Engineer: The target is immunity protein 22 of a Pseudomonas polymorphic toxin system: MGSNKIVSIWTANTNWEPSTLRDVMSPEHSDDGDFLGSEFSEAFSLGFIDDDTVEADKIEPTNSLIDAIDGCSYDFDIASDMKNKNTPLTEAPIDTIVAIYDYSFSGTPKTTKIRNNLFTYRGRFEYQ

The starting minibinder is: VLERDGPNGSWRLVYPESLSFSERFDAFSLYREALKAAGPAGKNAAVRDRLLRAAIEEVERARQ

Computed backbone of the complex, before any changes:
């Protein structure tokens, strides 16, 4: 089997408007077009992220990661992997999903604050 | 639009190259709201494709 296709998933409970999340996720580039990062990528020390690989949105509050990824690319495949891994319900409700495709996050930091709200890394999933 | 990714792949969301990050974000959010409104029908790939295309058109229209 060649390299597996993966997605890294984060969540939060922010009570933000969608436009606030958009601003947090929005990349900045230098005058020469070099990636400077986003608030999100800096908070988790992600380095370079291809903008085309990011899907993020405010969601109806839920404790289920499967519910949170509904509508994302490959959502049925991601949900299947979450079930195969017995992915637990979250302890507190989440209202924000962030998915970055074909990027394997180190897992550190697992939780960080962005604009005084906690974002939590939930795992890496295969969508083949 | 929904595109099949590879011979055994499932579907992924694809946006026009002309959309900025902010426009793709807004289109995705509109699409997901429409999916919720569609209820069980939103599990259907053809319905999802139609809803994504509509969200993209709305964002493109707002640009003008």
């Amino acid at each position: 089997m060649g390299s597996n296709k993966i997605v890294s998933i984060w969540t939060a409970n922010t009570n933000w408007e969608p436009s606030t999340l958009r601003d947090v996720m929005s990349p900045e580039h230098s005058d020469d077009g070099d990636f400077l990062g986003s608030e999100f990528s800096e908070a988790f020390s992600l380095g370079f992220i291809d903008d085309d690989t990011v899907e993020a949105d405010k969601i109806e509050p839920t404790n289920s990661l499967i519910d949170a990824i509904d509508g994302c690319s490959y959502d049925f495949d991601i949900a299947s992997d979450m079930k195969n891994k017995n992915t637990p319900l979250t302890e507190a409700p989440i209202d924000t999903i962030v998915a970055i495709y074909d990027y394997s996050f180190s897992g550190t930091p697992k939780t960080t604050k962005i604009r005084n709200n906690l974002f939590t890394y939930r795992g890496r999933f295969e969508y083949q | 639009v929904l595109e099949r990714d590879g011979p055994n792949g499932s579907w992924r969301l694809v946006y026009p190259e002309s959309l900025s990050f902010s426009e793709r974000f807004d289109a995705f959010s509109l699409y997901r709201e429409a999916l919720k409104a569609a209820g069980p029908a939103g599990k259907n790939a053809a319905v999802r494709d139609r809803l994504l295309r509509a969200a993209i058109e709305e964002v493109e229209r707002a640009r003008q």

Analyst: All structures and outcomes here are computed predictions, untested by experiment.

Engineer: Does D5R+Y31Q+R48L favour binding or disfavour it?

Analyst: It strongly disfavours predicted binding, leaving no reliable pose. Originally, the binder's loop residue Asp5 hydrogen-bonds to target Tyr74, Tyr31 in its first helix rests against target Gly71, and Arg48 in its second forms salt bridges with target Asp70 and Asp75. Leucine cannot pair with those acids, though any of the mutations could be responsible.

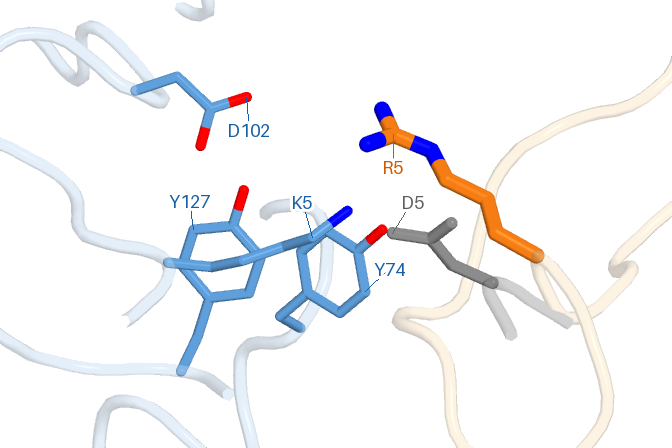
D5R overlaid on the earlier pose near target Tyr74 and Tyr127, with the old side chain gray, the new orange and target residues blue. Dashes in these pictures mark polar contacts in a single prediction; the text counts only contacts that most of the models share.

Engineer: Is F25L harmful or helpful?

Analyst: Neither, the prediction suggests. In the first helix, Phe25 touches target Leu21, Arg22 and Ala56. Leucine keeps only Arg22, adding a backbone hydrogen bond, so a smaller hydrophobic residue seems adequate. The working design keeps phenylalanine.

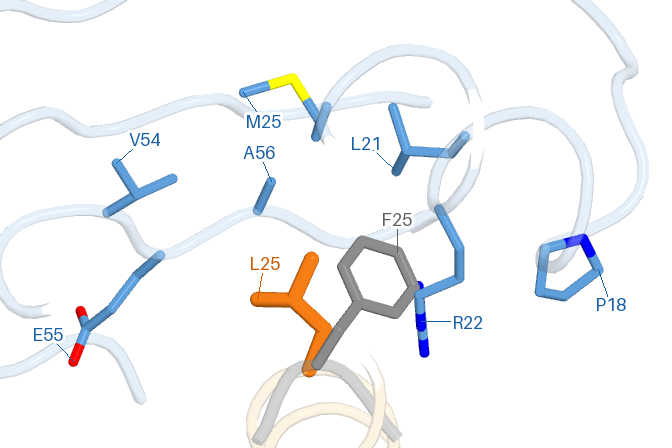
F25L beside target Leu21, Arg22 and Ala56.

Engineer: Rate S10V+R24Y+S29H: helps, hurts, or neutral?

Analyst: Predicted neutral, so it isn't adopted. Loop residue Val10 touches target Asp77 without serine's hydrogen bond, and Tyr24 meets target Asp52 without arginine's salt bridge. His29 retains the hydrogen bond to target Asp57 and also reaches Pro18. Gains may offset losses.

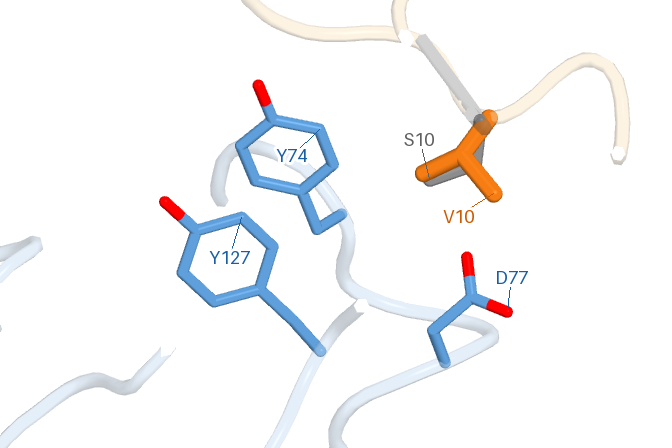
S10V near target Tyr74 and Asp77.

Engineer: Is the R32Y+L35I+K43Q mutant a stronger binder?

Analyst: No, it's predicted to be much weaker, with no dependable placement. Binder Leu35 and Lys43 only graze the target, whereas Arg32 pairs with target Asp57 and hydrogen-bonds to the backbone of Lys58 and Asp70. Losing that network is the likeliest cause.

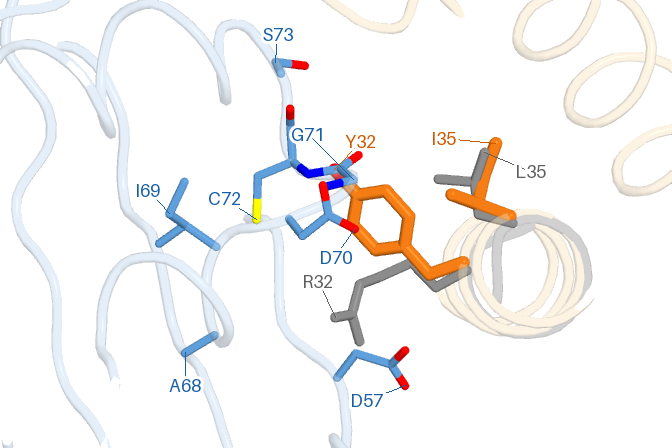
R32Y and L35I overlaid on the earlier pose near target Asp57, Asp70 and Gly71.

Engineer: Does R24K favour binding?

Analyst: The prediction is essentially unchanged. Lysine preserves the first helix's salt bridge to target Asp52 but drops arginine's hydrogen bond to the Asp51 backbone, which therefore looks dispensable. Arginine stays.

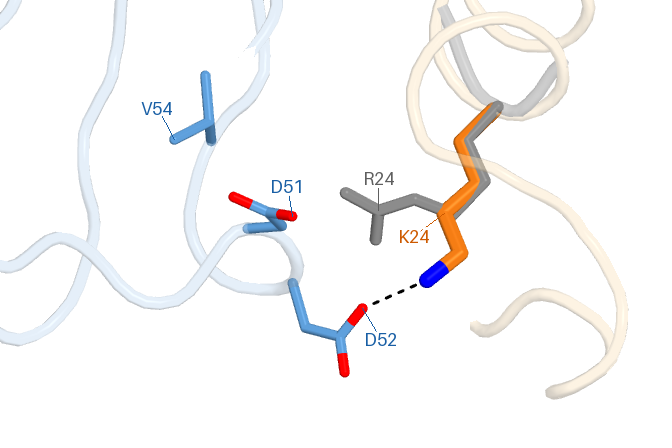
R24K beside target Asp51 and Asp52.

Engineer: Is D26Y+S29P harmful or helpful?

Analyst: Very harmful in the model, which finds no convincing complex. The mutations remove binder Asp26's salt bridge to target Arg22 and Ser29's hydrogen bond to target Asp57. Proline, lacking a backbone NH, may also distort the first helix.

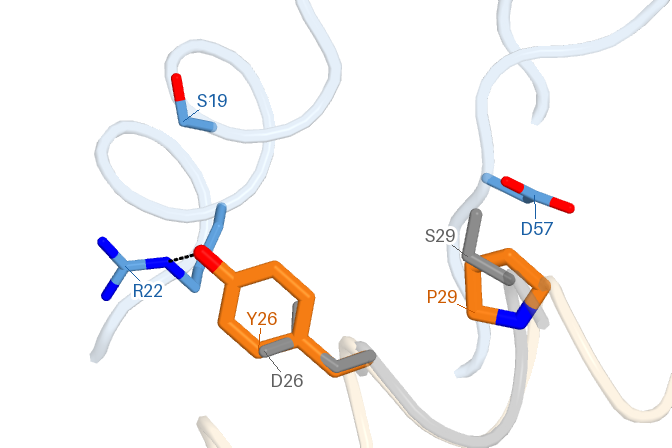
D26Y and S29P near target Arg22 and Asp57.

Engineer: How would you rate R12K+L13M+F25K?

Analyst: It hurts predicted binding badly, and the pose becomes uncertain. On the binder's second strand, Arg12 lies against target Tyr74 and Leu13 makes a backbone hydrogen bond with target Ser73. Those replacements are conservative, so I suspect Lys25, which would put positive charge beside target Leu21 and Arg22.

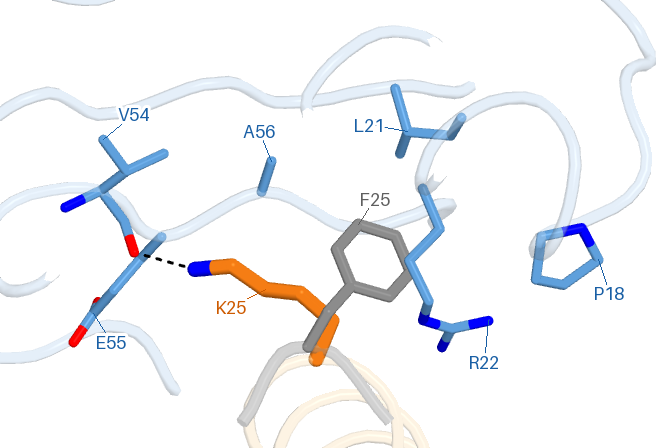
F25K near target Leu21, Arg22 and Ala56.

Engineer: Is F21R+F25V a stronger binder?

Analyst: No, it's computed to be weaker. Phe21, in the first helix, covers target Met25, Ser26, Pro27 and Val54. Arginine gains a salt bridge to target Asp51 but keeps only Pro27 of that packing, while Val25 loses target Leu21 and Ala56. New polar contacts apparently don't repay the lost hydrophobic coverage.

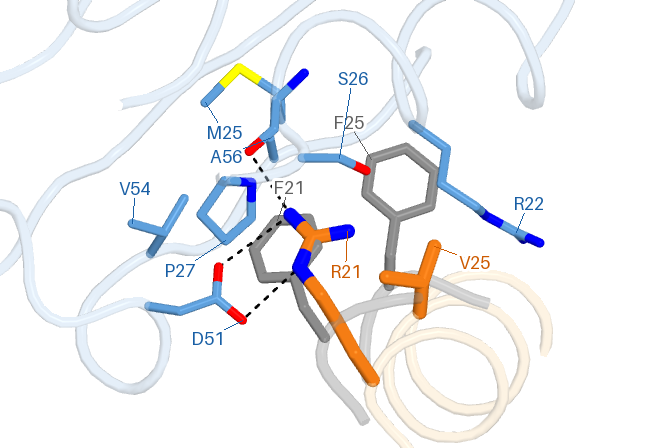
F21R and F25V among target Met25, Pro27, Asp51 and Ala56.

Engineer: Does W11F+D49E favour binding or disfavour it?

Analyst: It favours predicted binding and becomes the working design. Like tryptophan, Phe11 on the second strand bonds backbone to backbone with target Tyr74. Position 49, in the second helix, has no lasting target contact either way, and binder Ser10 loses its hydrogen bond to target Asp77. The contacts don't explain the improvement.

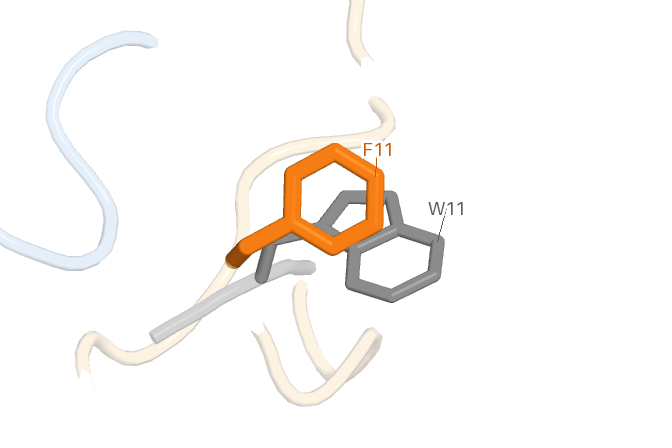
W11F, with no target residue close enough to draw.

Engineer: Is D5N harmful or helpful?

Analyst: Helpful, by the prediction, and it carries forward. Asn5 gives up aspartate's side-chain hydrogen bonds to target Tyr74 and Gln128, but still leans on Tyr74 and keeps a backbone bond with Gln128. Binder Ser10 regains its bond to target Asp77. Shedding a negative charge may suit this acidic surface.

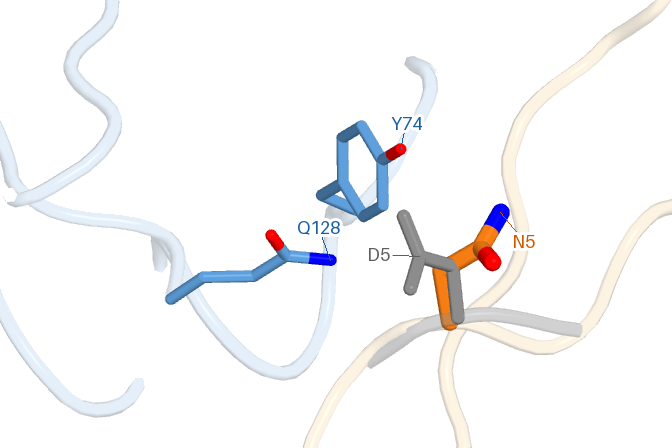
D5N beside target Tyr74 and Gln128.

Engineer: Rate L19F: helps, hurts, or neutral?

Analyst: It hurts in the model and is set aside. Neither residue at this loop position holds any contact with the target, so the interface offers no explanation.

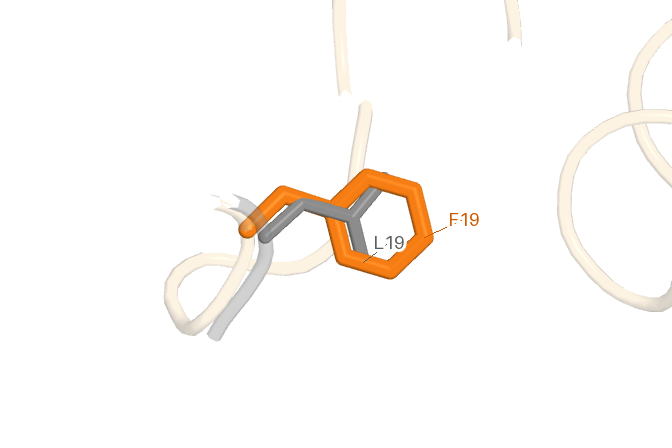
L19F, with no target residue near enough to show.

Engineer: Is V1Q+L19F+E33R a stronger binder?

Analyst: Yes, it's predicted to be stronger, and all three mutations enter the working design. Binder positions 1 and 19 stay clear of the target. Glu33 did too, but Arg33 reaches from the first helix to form a salt bridge with target Asp57 and a hydrogen bond to the Lys58 backbone. That charge reversal is a plausible cause, given that L19F alone hurts, but it is never separated from V1Q.

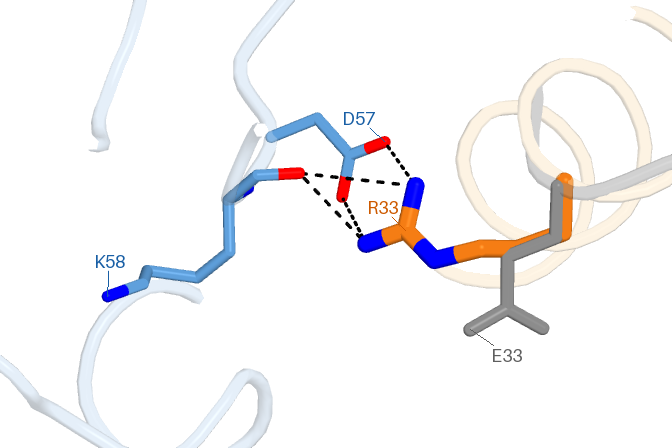
E33R beside target Asp57 and Lys58.

Engineer: Does S10R+F21T+R48L favour binding?

Analyst: It heavily disfavours computed binding. Arg10 forms a salt bridge with target Asp77 but leaves Tyr74 and Phe76. Thr21 hydrogen-bonds to target Asp51, yet retains only Pro27 from phenylalanine's patch. Leu48 abandons target Asp70, Asp75 and Phe76. Binder Lys43 takes over both acids, apparently without making up for the combined losses.

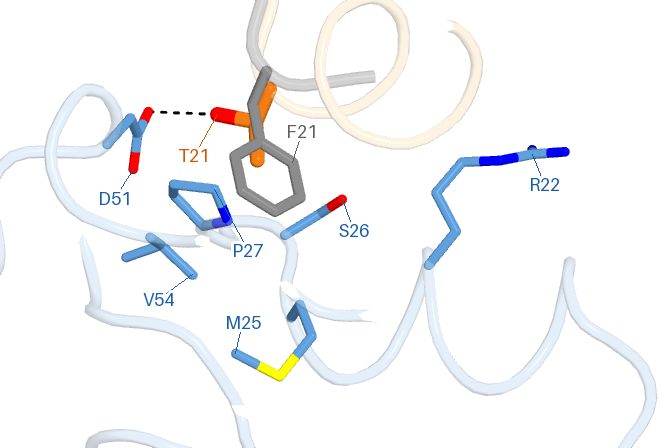
F21T near target Met25, Pro27, Asp51 and Val54.

Engineer: Is F11V+R24N+F25E harmful or helpful?

Analyst: Severely harmful, the model suggests, with no trustworthy pose. Valine could in principle keep the backbone pairing with target Tyr74. However, Asn24 cannot form a salt bridge with target Asp52, and Glu25 would bring charge against target Leu21 and Ala56. As with lysine there, burying a charge may be costly.

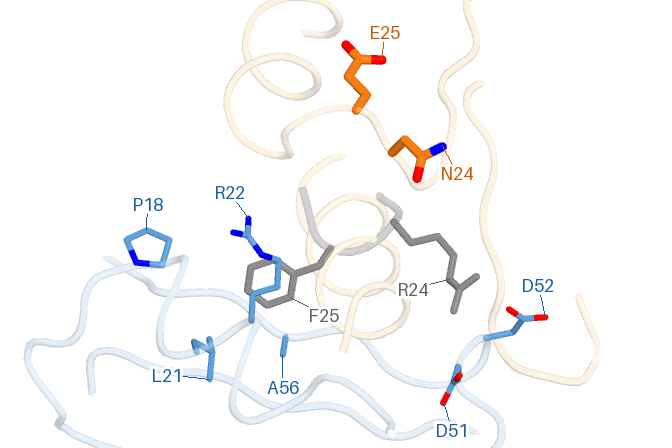
F25E and R24N overlaid on the earlier pose near target Leu21, Asp52 and Ala56.

Engineer: And how does F21L+S22T+R32F rate?

Analyst: It hurts the prediction greatly. Leu21 touches only target Pro27 and Asp51, and Thr22 loses serine's faint contacts. Phe32 nestles among target Asp57, Ile59, Gly71, Cys72 and Ile97, but forfeits arginine's salt bridge and hydrogen bonds. Extra packing seems a poor substitute, although the smaller residue at 21 may share the blame.

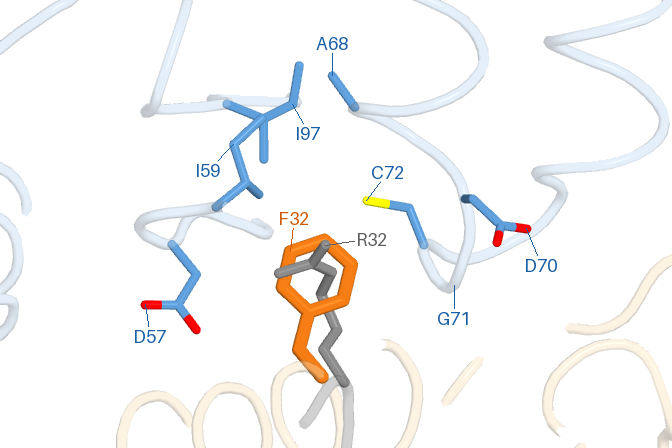
R32F among target Asp57, Ile59, Gly71, Cys72 and Ile97.

Engineer: Is F21W+Y31V a stronger binder?

Analyst: No, it's expected to be weaker. Trp21 keeps phenylalanine's partners and adds a hydrogen bond to the backbone of target Arg22. Val31 loses tyrosine's contact with target Gly71, as does binder Phe28, though binder Arg32 and Leu35 move in. The missing tyrosine ring may matter, but tryptophan's bulk could too.

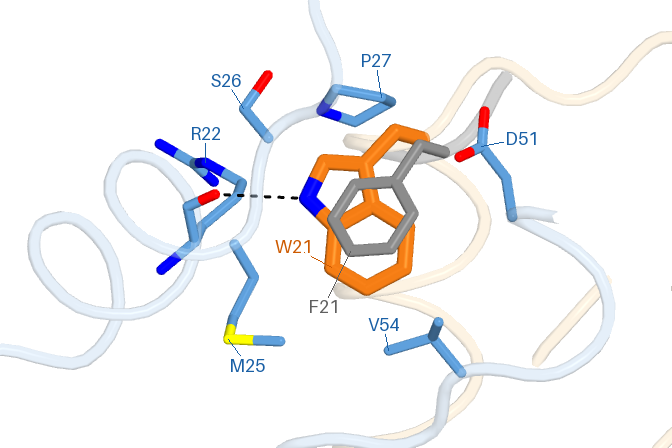
F21W beside target Arg22, Met25, Pro27 and Val54.

Engineer: Which design comes out best?

Analyst: The one carrying V1Q+D5N+W11F+L19F+E33R+D49E, predicted to bind far better than the start, with a confidently modelled interface: QLERNGPNGSFRLVYPESFSFSERFDAFSLYRRALKAAGPAGKNAAVRERLLRAAIEEVERARQ

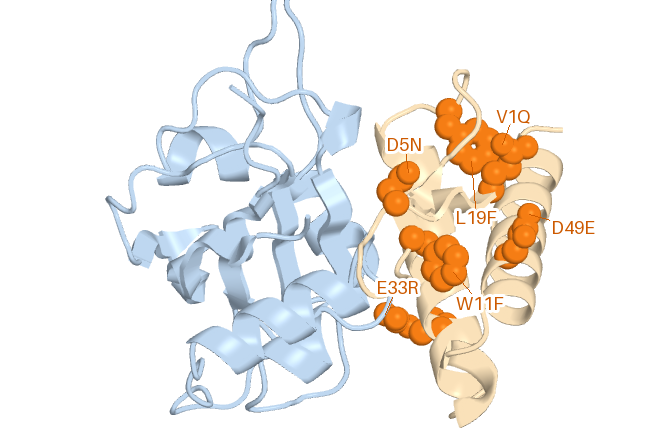
The final complex, with the target pale blue, the binder pale orange and the mutated side chains as orange spheres.

Engineer: What does this target want from a binder?

Analyst: The predictions favour hydrophobic side chains along the first helix: phenylalanine at 21 over target Met25, Pro27 and Val54, phenylalanine or leucine at 25, and the rings of Phe28 and Tyr31 by target Gly71. Around these they favour complementary charges: arginine or lysine at 24 for target Asp52, Asp26 for target Arg22, arginines at 32 and 33 for target Asp57, and Arg48 for target Asp70 and Asp75. Binder residues 11 and 13 supply backbone bonds to target Tyr74 and Ser73, with neutral asparagine preferred over aspartate nearby at 5.

They discourage charged or smaller residues at 21, charge at 25, proline within the first helix, and replacing Arg32 or Arg48 with uncharged side chains. Those warnings all come from combined mutations, so each is an inference.